# Shaping a minibinder against 3-dehydroquinate dehydratase

The target is 3-dehydroquinate dehydratase from Lactobacillus, possibly a single domain of it.

Target sequence: MNCEVRKITFDDGQVRDAFVNKQKSAAEILDYTAKLANSKHMMEWRLDCFENATQMNHVIELANEINENFPDLYLMITFRSQKNGGHTELDSEDAYLNLVKILIEFQLSDAVDIELNHTSDRVEDLIACAHRQNMHVSQSEF

The site is a mostly helical surface bordered by loops, and an 81-residue minibinder meets it with strands and loops.

Starting binder: MIVELDEEDEVVNVDGRVDIYYKNLILLVTDSKGRAAIIDPETGDVYYLNDDKDIKVERLGDGEYRVTQPDPDEPVEIIVR

Folding the sequences together gives this model.
């Protein structure tokens, strides 16, 4: 099975290869995860490709379902903003930062992606918040 | 309605208006249109996912918030972590 793989470097220097899940529906996301989780150890979930990416109750429910069904899979959540090539538009850059804060505060994943090309004190706060939650951080430059 | 929230995970469905009393918890307020507000447990500040703030979250005091359903056809949920 051919799949997209990315080499992820976390801000503590750790490097992992992740398969990338860009599926649209919850069922497709879970099915793709199930096909690869036995042979792969880390998934990057491109949340911006999820059809309900801005419905946080659905995001939380799906993240919990992934963690429950695949407890040995290392999960990174990435919301790629539209300005950086993502597939879901938010109303503002503040909305991006607030969405990422929700992902961190609800502890939905083992790692989170944080885009650096936003208001620097808000970005620094998110990074610090993720570290306090023992989440690894992928700091993305654009 | 008046609801006291505690340290257990809880979903509260808002019909009209609810006054919430909680402390040291994160609170997510969301609806079916993808609007969301989060209350920072450290500062008590309210952050919105979208600039259109049809969900009304008003800080009344330390650990006290008022959530108002702005549209009777749009369910509002409060999720506690």
């Amino acid at each position: 099975m051919n799949c997209e793989v990315r080499k992820i470097t976390f801000d503590d220097g750790q490097v992992r290869d992740a398969f990338v899940n860009k599926q649209k529906s919850a069922a497709e996301i879970l099915d793709y995860t199930a096909k690869l989780a036995n042979s792969k150890h880390m998934m990057e979930w491109r949340l911006d490709c999820f059809e309900n990416a801005t419905q946080m109750n659905h995001v939380i429910e799906l993240a919990n379902e992934i963690n429950e069904n695949f407890p040995d899979l290392y999960l990174m959540i990435t919301f790629r903003s539209q300005k950086n090539g993502g597939h879901t538009e938010l109303d503002s850059e503040d909305a991006y930062l607030n969405l990422v804060k929700i992902l961190i505060e609800f502890q939905l994943s083992d790692a989170v992606d944080i885009e650096l090309n936003h208001t620097s004190d808000r970005v620094e706060d998110l990074i610090a918040c993720a570290h306090r939650q023992n989440m690894h951080v992928s700091q993305s430059e654009f | 309605m008046i609801v006291e929230l505690d340290e257990e995970d809880e979903v509260v469905n808002v019909d009209g208006r609810v006054d919430i009393y909680y402390k040291n918890l994160i609170l997510l307020v969301t609806d079916s249109k993808g609007r969301a507000a989060i209350i920072d447990p450290e500062t008590g500040d309210v952050y919105y996912l979208n600039d259109d703030k049809d969900i009304k979250v008003e800080r009344l005091g330390d650990g006290e918030y008022r959530v108002t359903q702005p549209d009777p056809d749009e369910p509002v949920e409060i999720i506690v972590r």

The target offers hydrophobic M56, L99, I102 and F106, alongside polar N57, S92 and N98 and charged D91, K101 and E105. Binder I26, L28, I38 and L49 initially cover the hydrophobic group.

Every structure and binding outcome here comes from computation rather than experiment. Each round alters the incumbent, our best design so far, and all changes are to the binder.

## Round 1: G34->N/N50->S

Q: How does G34->N/N50->S compare with the starting design in predicted affinity?

A: It falls short and is dropped. Binder G34 originally grazes target T54 and Q55, while loop residue N50 rests on target D91. The variant cannot be placed reliably, so we cannot tell which change does the harm.

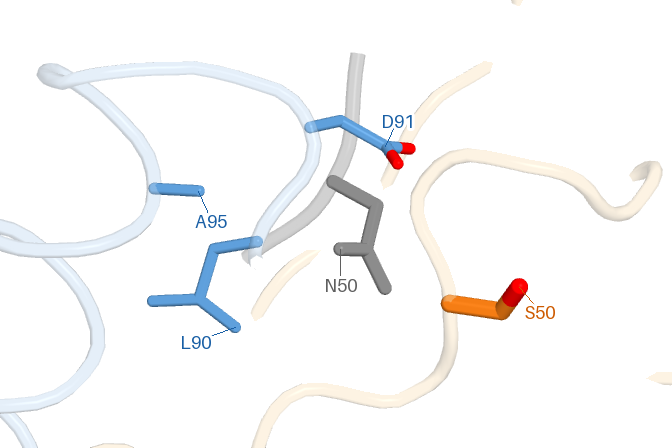
N50->S overlaid on the earlier pose near target L90, D91 and A95, with the old side chain gray, the new one orange and target residues blue. Throughout, dashed lines are the polar contacts of just the one model drawn; the text goes by what most predictions agree on, which may be fewer bonds.

## Round 2: L49->M/E77->Y

Q: How does L49->M/E77->Y alter the modelled interaction?

A: It diminishes it, so the starting design stays. Binder L49 reaches from a loop to target M56 and L99, and strand residue E77 hydrogen-bonds to target N57. No dependable pose emerges afterward. Either methionine's flexibility or tyrosine's bulk could be responsible.

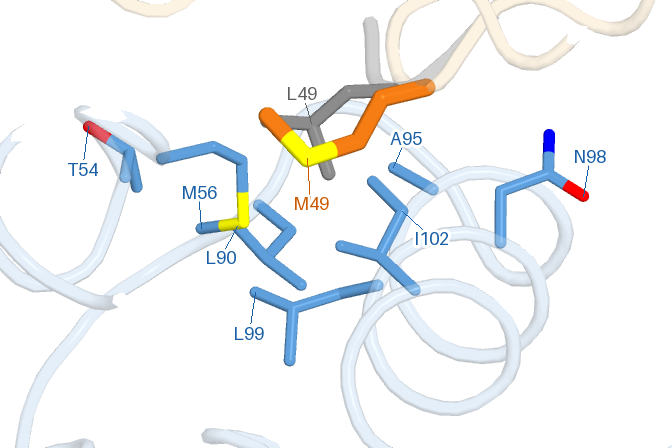
L49->M among target residues including M56, L99 and I102.

## Round 3: I38->M

Q: If the binder carries I38->M, does predicted binding get stronger?

A: Yes, and this becomes the incumbent. On the binder's fifth strand, methionine keeps isoleucine's contacts with target I102 and E105 and also reaches K101. Its longer, unbranched chain probably spreads better along the helix, outweighing a lost hydrogen bond between binder D51 and target S92.

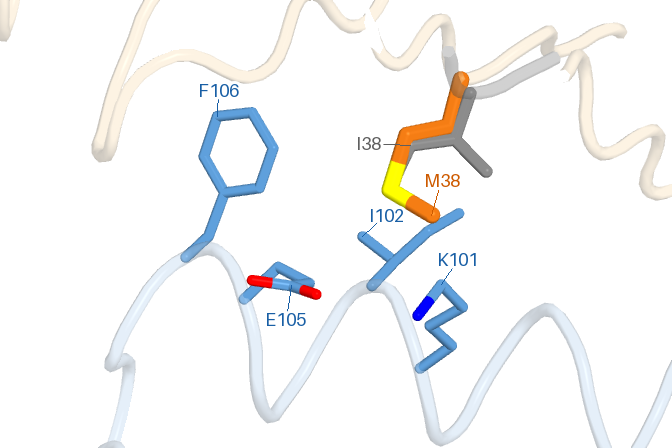
I38->M beside target K101, I102, E105 and F106.

## Round 4: D51->N

Q: What verdict would you give D51->N?

A: Unfavourable; predicted binding goes down, and aspartate stays. Binder D51, in a loop, only brushes target D91 and S92. Asparagine removes a negative charge near D91 and makes a backbone hydrogen bond to it. Both sound helpful, so the contacts leave this loss unexplained.

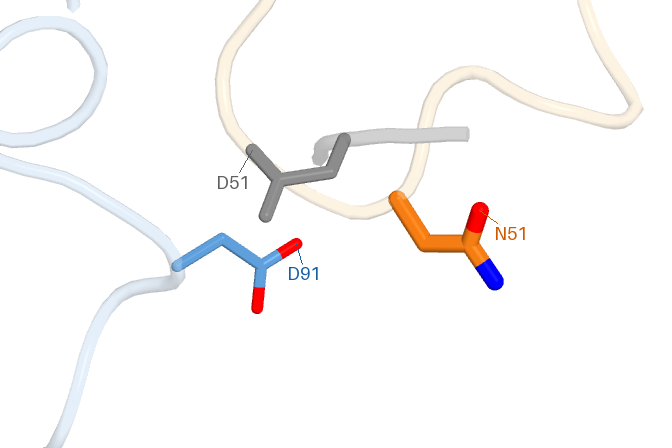
D51->N near target D91, with the old binder overlaid on the new pose.

## Round 5: D31->F

Q: Does D31->F leave computed binding unchanged?

A: No, it drops sharply, and the incumbent stands. Binder D31, on the fourth strand, has no lasting target contact, yet the variant finds no convincing pose. An aromatic ring may disturb this strand, whose other residues do meet the target.

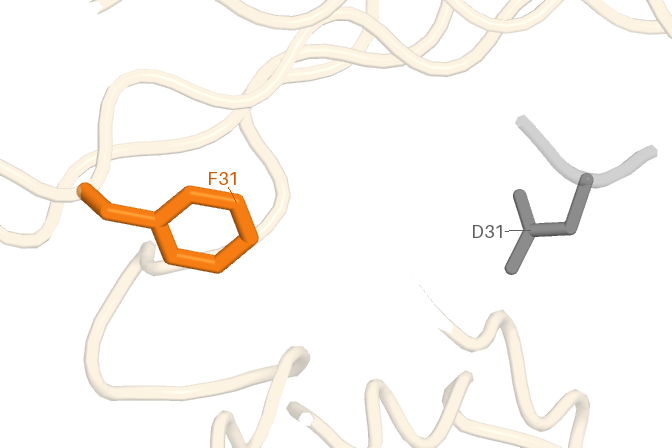
D31->F overlaid on the earlier pose, with no target residue close enough to draw.

## Round 6: A36->P

Q: Is A36->P deleterious to predicted binding?

A: Yes, severely, so alanine stays. Binder A36 lightly touches target M56, and with proline the placement becomes uncertain. Proline lacks an amide hydrogen and constrains the backbone, so it plausibly distorts the fifth strand.

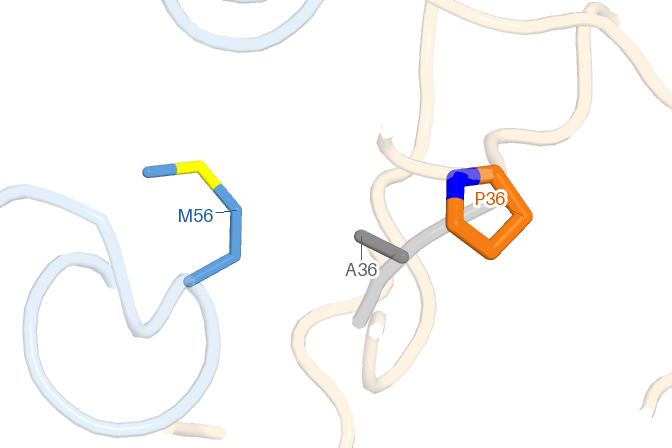
A36->P overlaid on the earlier pose beside target M56.

## Round 7: D51->Y

Q: How does D51->Y compare with the incumbent in expected affinity?

A: It falls far short and is discarded. Aspartate's glancing contact with target D91 and S92 gives way to an unresolved complex. This binder loop may favor aspartate's charge and have little room for a ring.

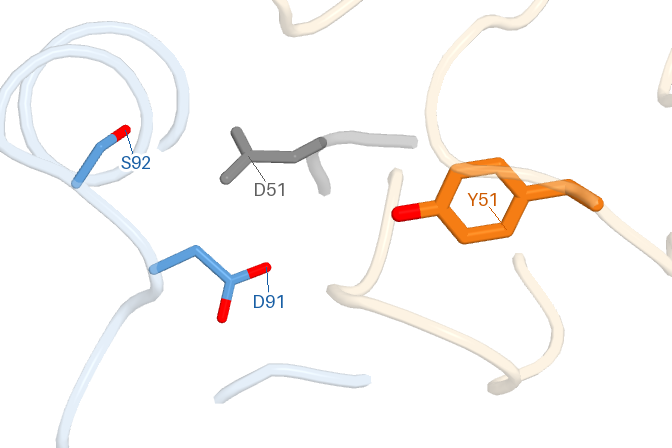
D51->Y overlaid on the earlier pose near target D91 and S92.

## Round 8: I26->K

Q: What does I26->K do to the modelled interaction?

A: It greatly enhances it, and K26 joins M38 in the incumbent. On the fourth strand, lysine preserves isoleucine's packing against target E105 and F106 and adds a salt bridge to E105. A hydrocarbon stem with a positive tip seems well suited to this mixed surface. Binder N24 also gains contact with target Q107, and binder D51 regains its hydrogen bond to target S92.

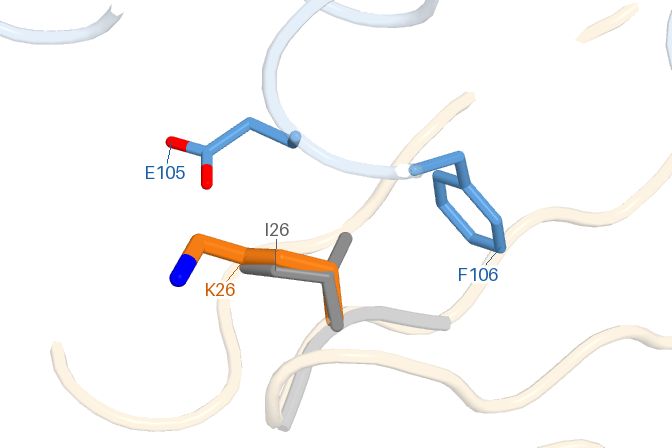
I26->K beside target E105 and F106.

## Round 9: L49->I

Q: With L49->I, would you expect stronger binding?

A: No, it is predicted to weaken, and leucine stays. Both side chains meet target M56, L99 and I102, so the contacts offer no explanation. Branching nearer the backbone may fit this loop less comfortably.

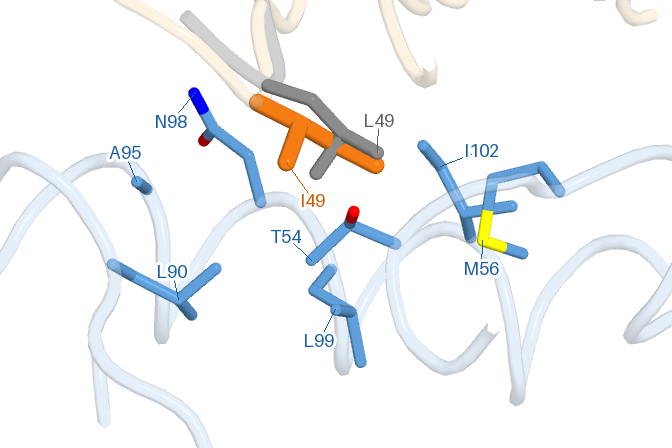
L49->I among target residues including M56, L99 and I102.

## Round 10: Y21->I/M38->K

Q: What is your verdict on Y21->I/M38->K?

A: Strongly unfavourable; computed binding plunges, and neither change is kept. Binder Y21, on the third strand, lies against target N57, I60 and F106, while binder M38 covers target K101, I102, E105 and F106. The variant has no trustworthy pose. Losing the ring could hurt, as could placing a positive charge beside K101.

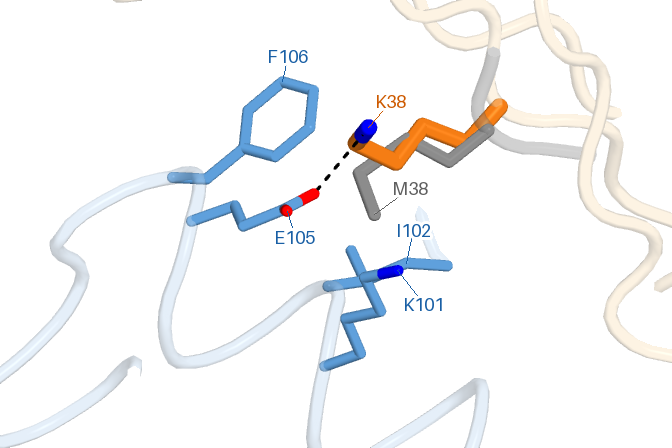
M38->K beside target K101, I102, E105 and F106.

## Round 11: L49->F

Q: Does predicted binding stay the same with L49->F?

A: No, it goes down, so leucine remains. The ring keeps target M56 and L99 but trades I102 for T54. Binder D19 and Y21 lose contacts with target N57, and binder D51 loses its backbone hydrogen bond to target D91. The extra bulk may nudge the whole binder.

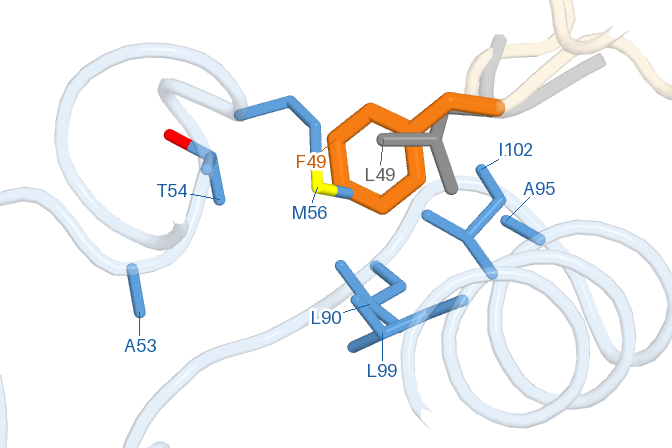
L49->F among target residues including T54, M56, L99 and I102.

## Round 12: D31->E

Q: Is D31->E harmful to modelled binding?

A: Yes, very, and it is dropped. Binder D31 now just skims target Q55, and the glutamate variant cannot be positioned with confidence. Since phenylalanine also fails and glutamate preserves the charge, aspartate's short shape may be what matters.

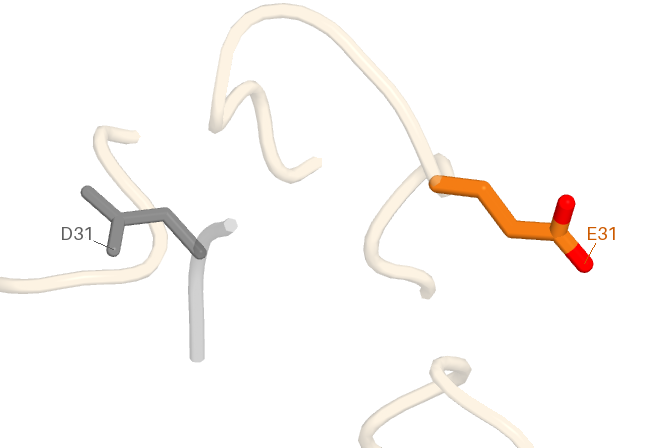
D31->E overlaid on the earlier pose, with no target residue near enough to show.

## Round 13: T30->S/S32->D

Q: How does T30->S/S32->D compare with the incumbent in predicted affinity?

A: It outperforms it, and both changes carry forward. On the fourth strand, binder T30 simply rests against target N57. Serine contacts target M56 too, and hydrogen-bonds to both the backbone and side chain of N57, which also gains packing from binder D19. Binder loop position 32 only grazes target Q55, before and after. The contacts suggest that smaller serine settles closer, but neither change is tested alone.

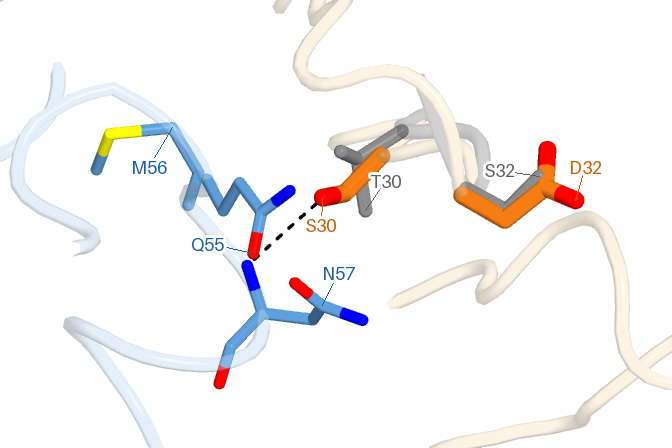
T30->S/S32->D beside target Q55, M56 and N57.

## Round 14: S30->W

Q: How does S30->W affect the computed interaction?

A: It greatly diminishes it, and serine stays. Binder S30 nestles against target M56 and hydrogen-bonds to N57, whereas tryptophan yields no reliable pose. The large indole probably cannot fit there.

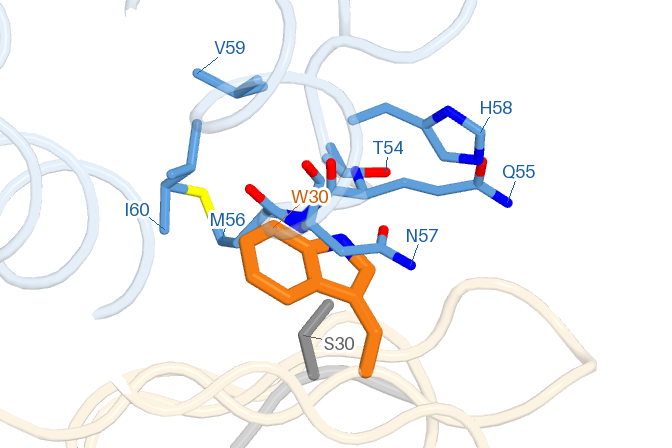
S30->W overlaid on the earlier pose beside target T54 through I60.

## Round 15: L28->I/Y47->F

Q: If the binder carries L28->I/Y47->F, does predicted binding strengthen?

A: No, it weakens greatly, and both changes are dropped. At these strand positions, isoleucine adds target M56 and I60 to leucine's I102 and F106, while phenylalanine keeps tyrosine's contacts with target N98 and K101. Elsewhere, binder K23 and N24 lose hydrogen bonds to target F106 and E105, respectively. Binder Y21 trades packing against target N57 for a hydrogen bond to N64, and binder D51 nears the like-charged target D94. The interface seems to shift, though we cannot blame either change alone.

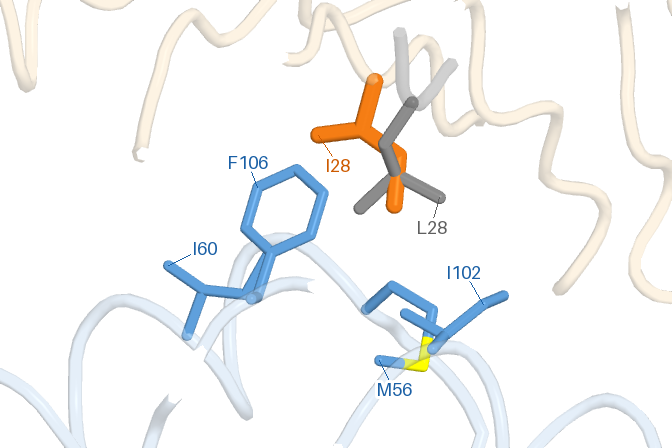
L28->I beside target M56, I60, I102 and F106.

## Round 16: I55->L

Q: How would you judge I55->L?

A: Neutral; predicted binding is about flat, so the incumbent stays. Neither side chain in this binder loop touches the target consistently, which probably explains the indifference.

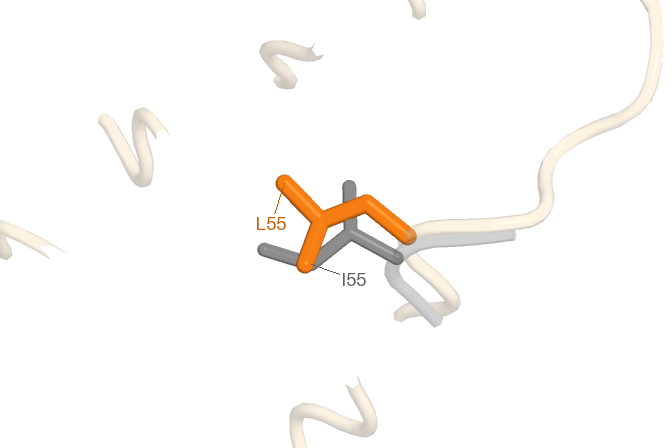
I55->L, with no target residue within drawing range.

## Round 17: D51->N

Q: On the present incumbent, does D51->N leave modelled binding unchanged?

A: No, it goes down again, and aspartate is retained. Binder D51 now hydrogen-bonds to target S92 and presses against target D91 despite their like charges. Asparagine keeps only the backbone hydrogen bond to D91, and binder S30 loses a hydrogen bond to target N57. Those losses apparently outweigh any relief from repulsion.

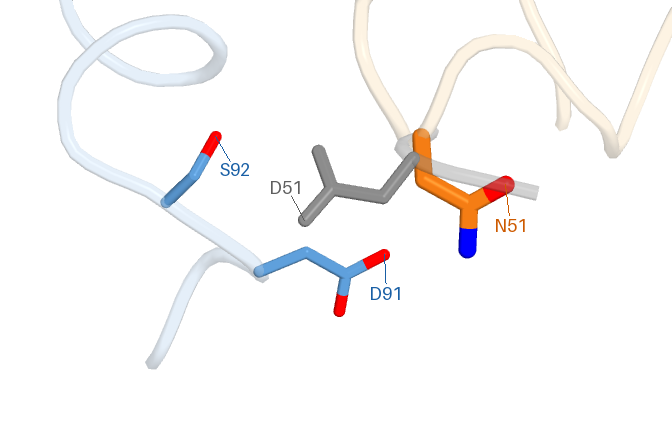
D51->N beside target D91 and S92.

## Round 18: G34->H

Q: Is G34->H deleterious to expected binding?

A: Yes, severely, so glycine stays. Binder G34, on the fifth strand, sits at the fringe of target T54 and Q55, and histidine leaves the pose uncertain. There may be little room for a side chain, consistent with the earlier pair containing asparagine here.

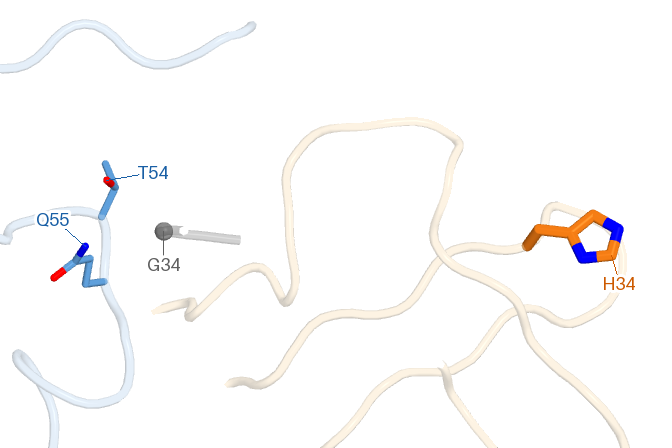
G34->H overlaid on the earlier pose near target T54 and Q55.

## What this target wants

The best design carries I26->K/T30->S/S32->D/I38->M. It is predicted to bind far better than the start, with a confidently modelled interface.

Final binder: MIVELDEEDEVVNVDGRVDIYYKNLKLLVSDDKGRAAMIDPETGDVYYLNDDKDIKVERLGDGEYRVTQPDPDEPVEIIVR

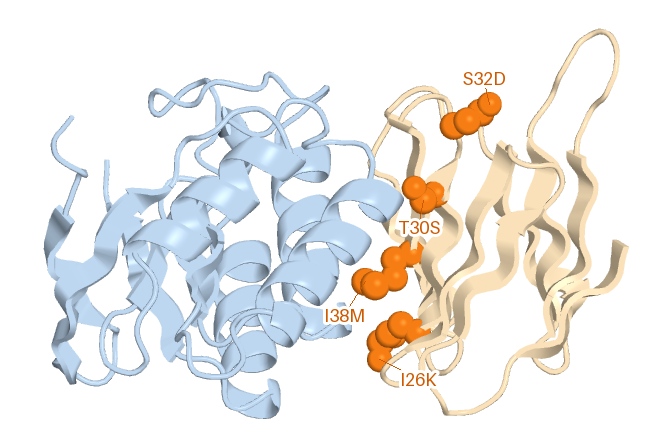
The final complex, with the target pale blue, the binder pale orange and side chains that differ from the start as orange spheres.

The predictions favor hydrophobic side chains of particular shapes: flexible binder M38 across target K101, I102, E105 and F106, and leucine at binder position 49 against target M56 and L99, in preference to isoleucine or phenylalanine. Binder Y21, L28 and Y47 extend this packing, although none is tested alone.

Around that core, they favor matched polar partners: positive binder K26 for target E105, small, hydrogen-bonding S30 for target N57, and aspartate at binder position 51 for target S92. Hydrogen bonds from binder D19, K23, N24 and the Y48 backbone complete the rim.

They disfavor bulk at binder positions 30 and 34, proline at 36, and the tested replacements for D31 and D51, even those that look conservative.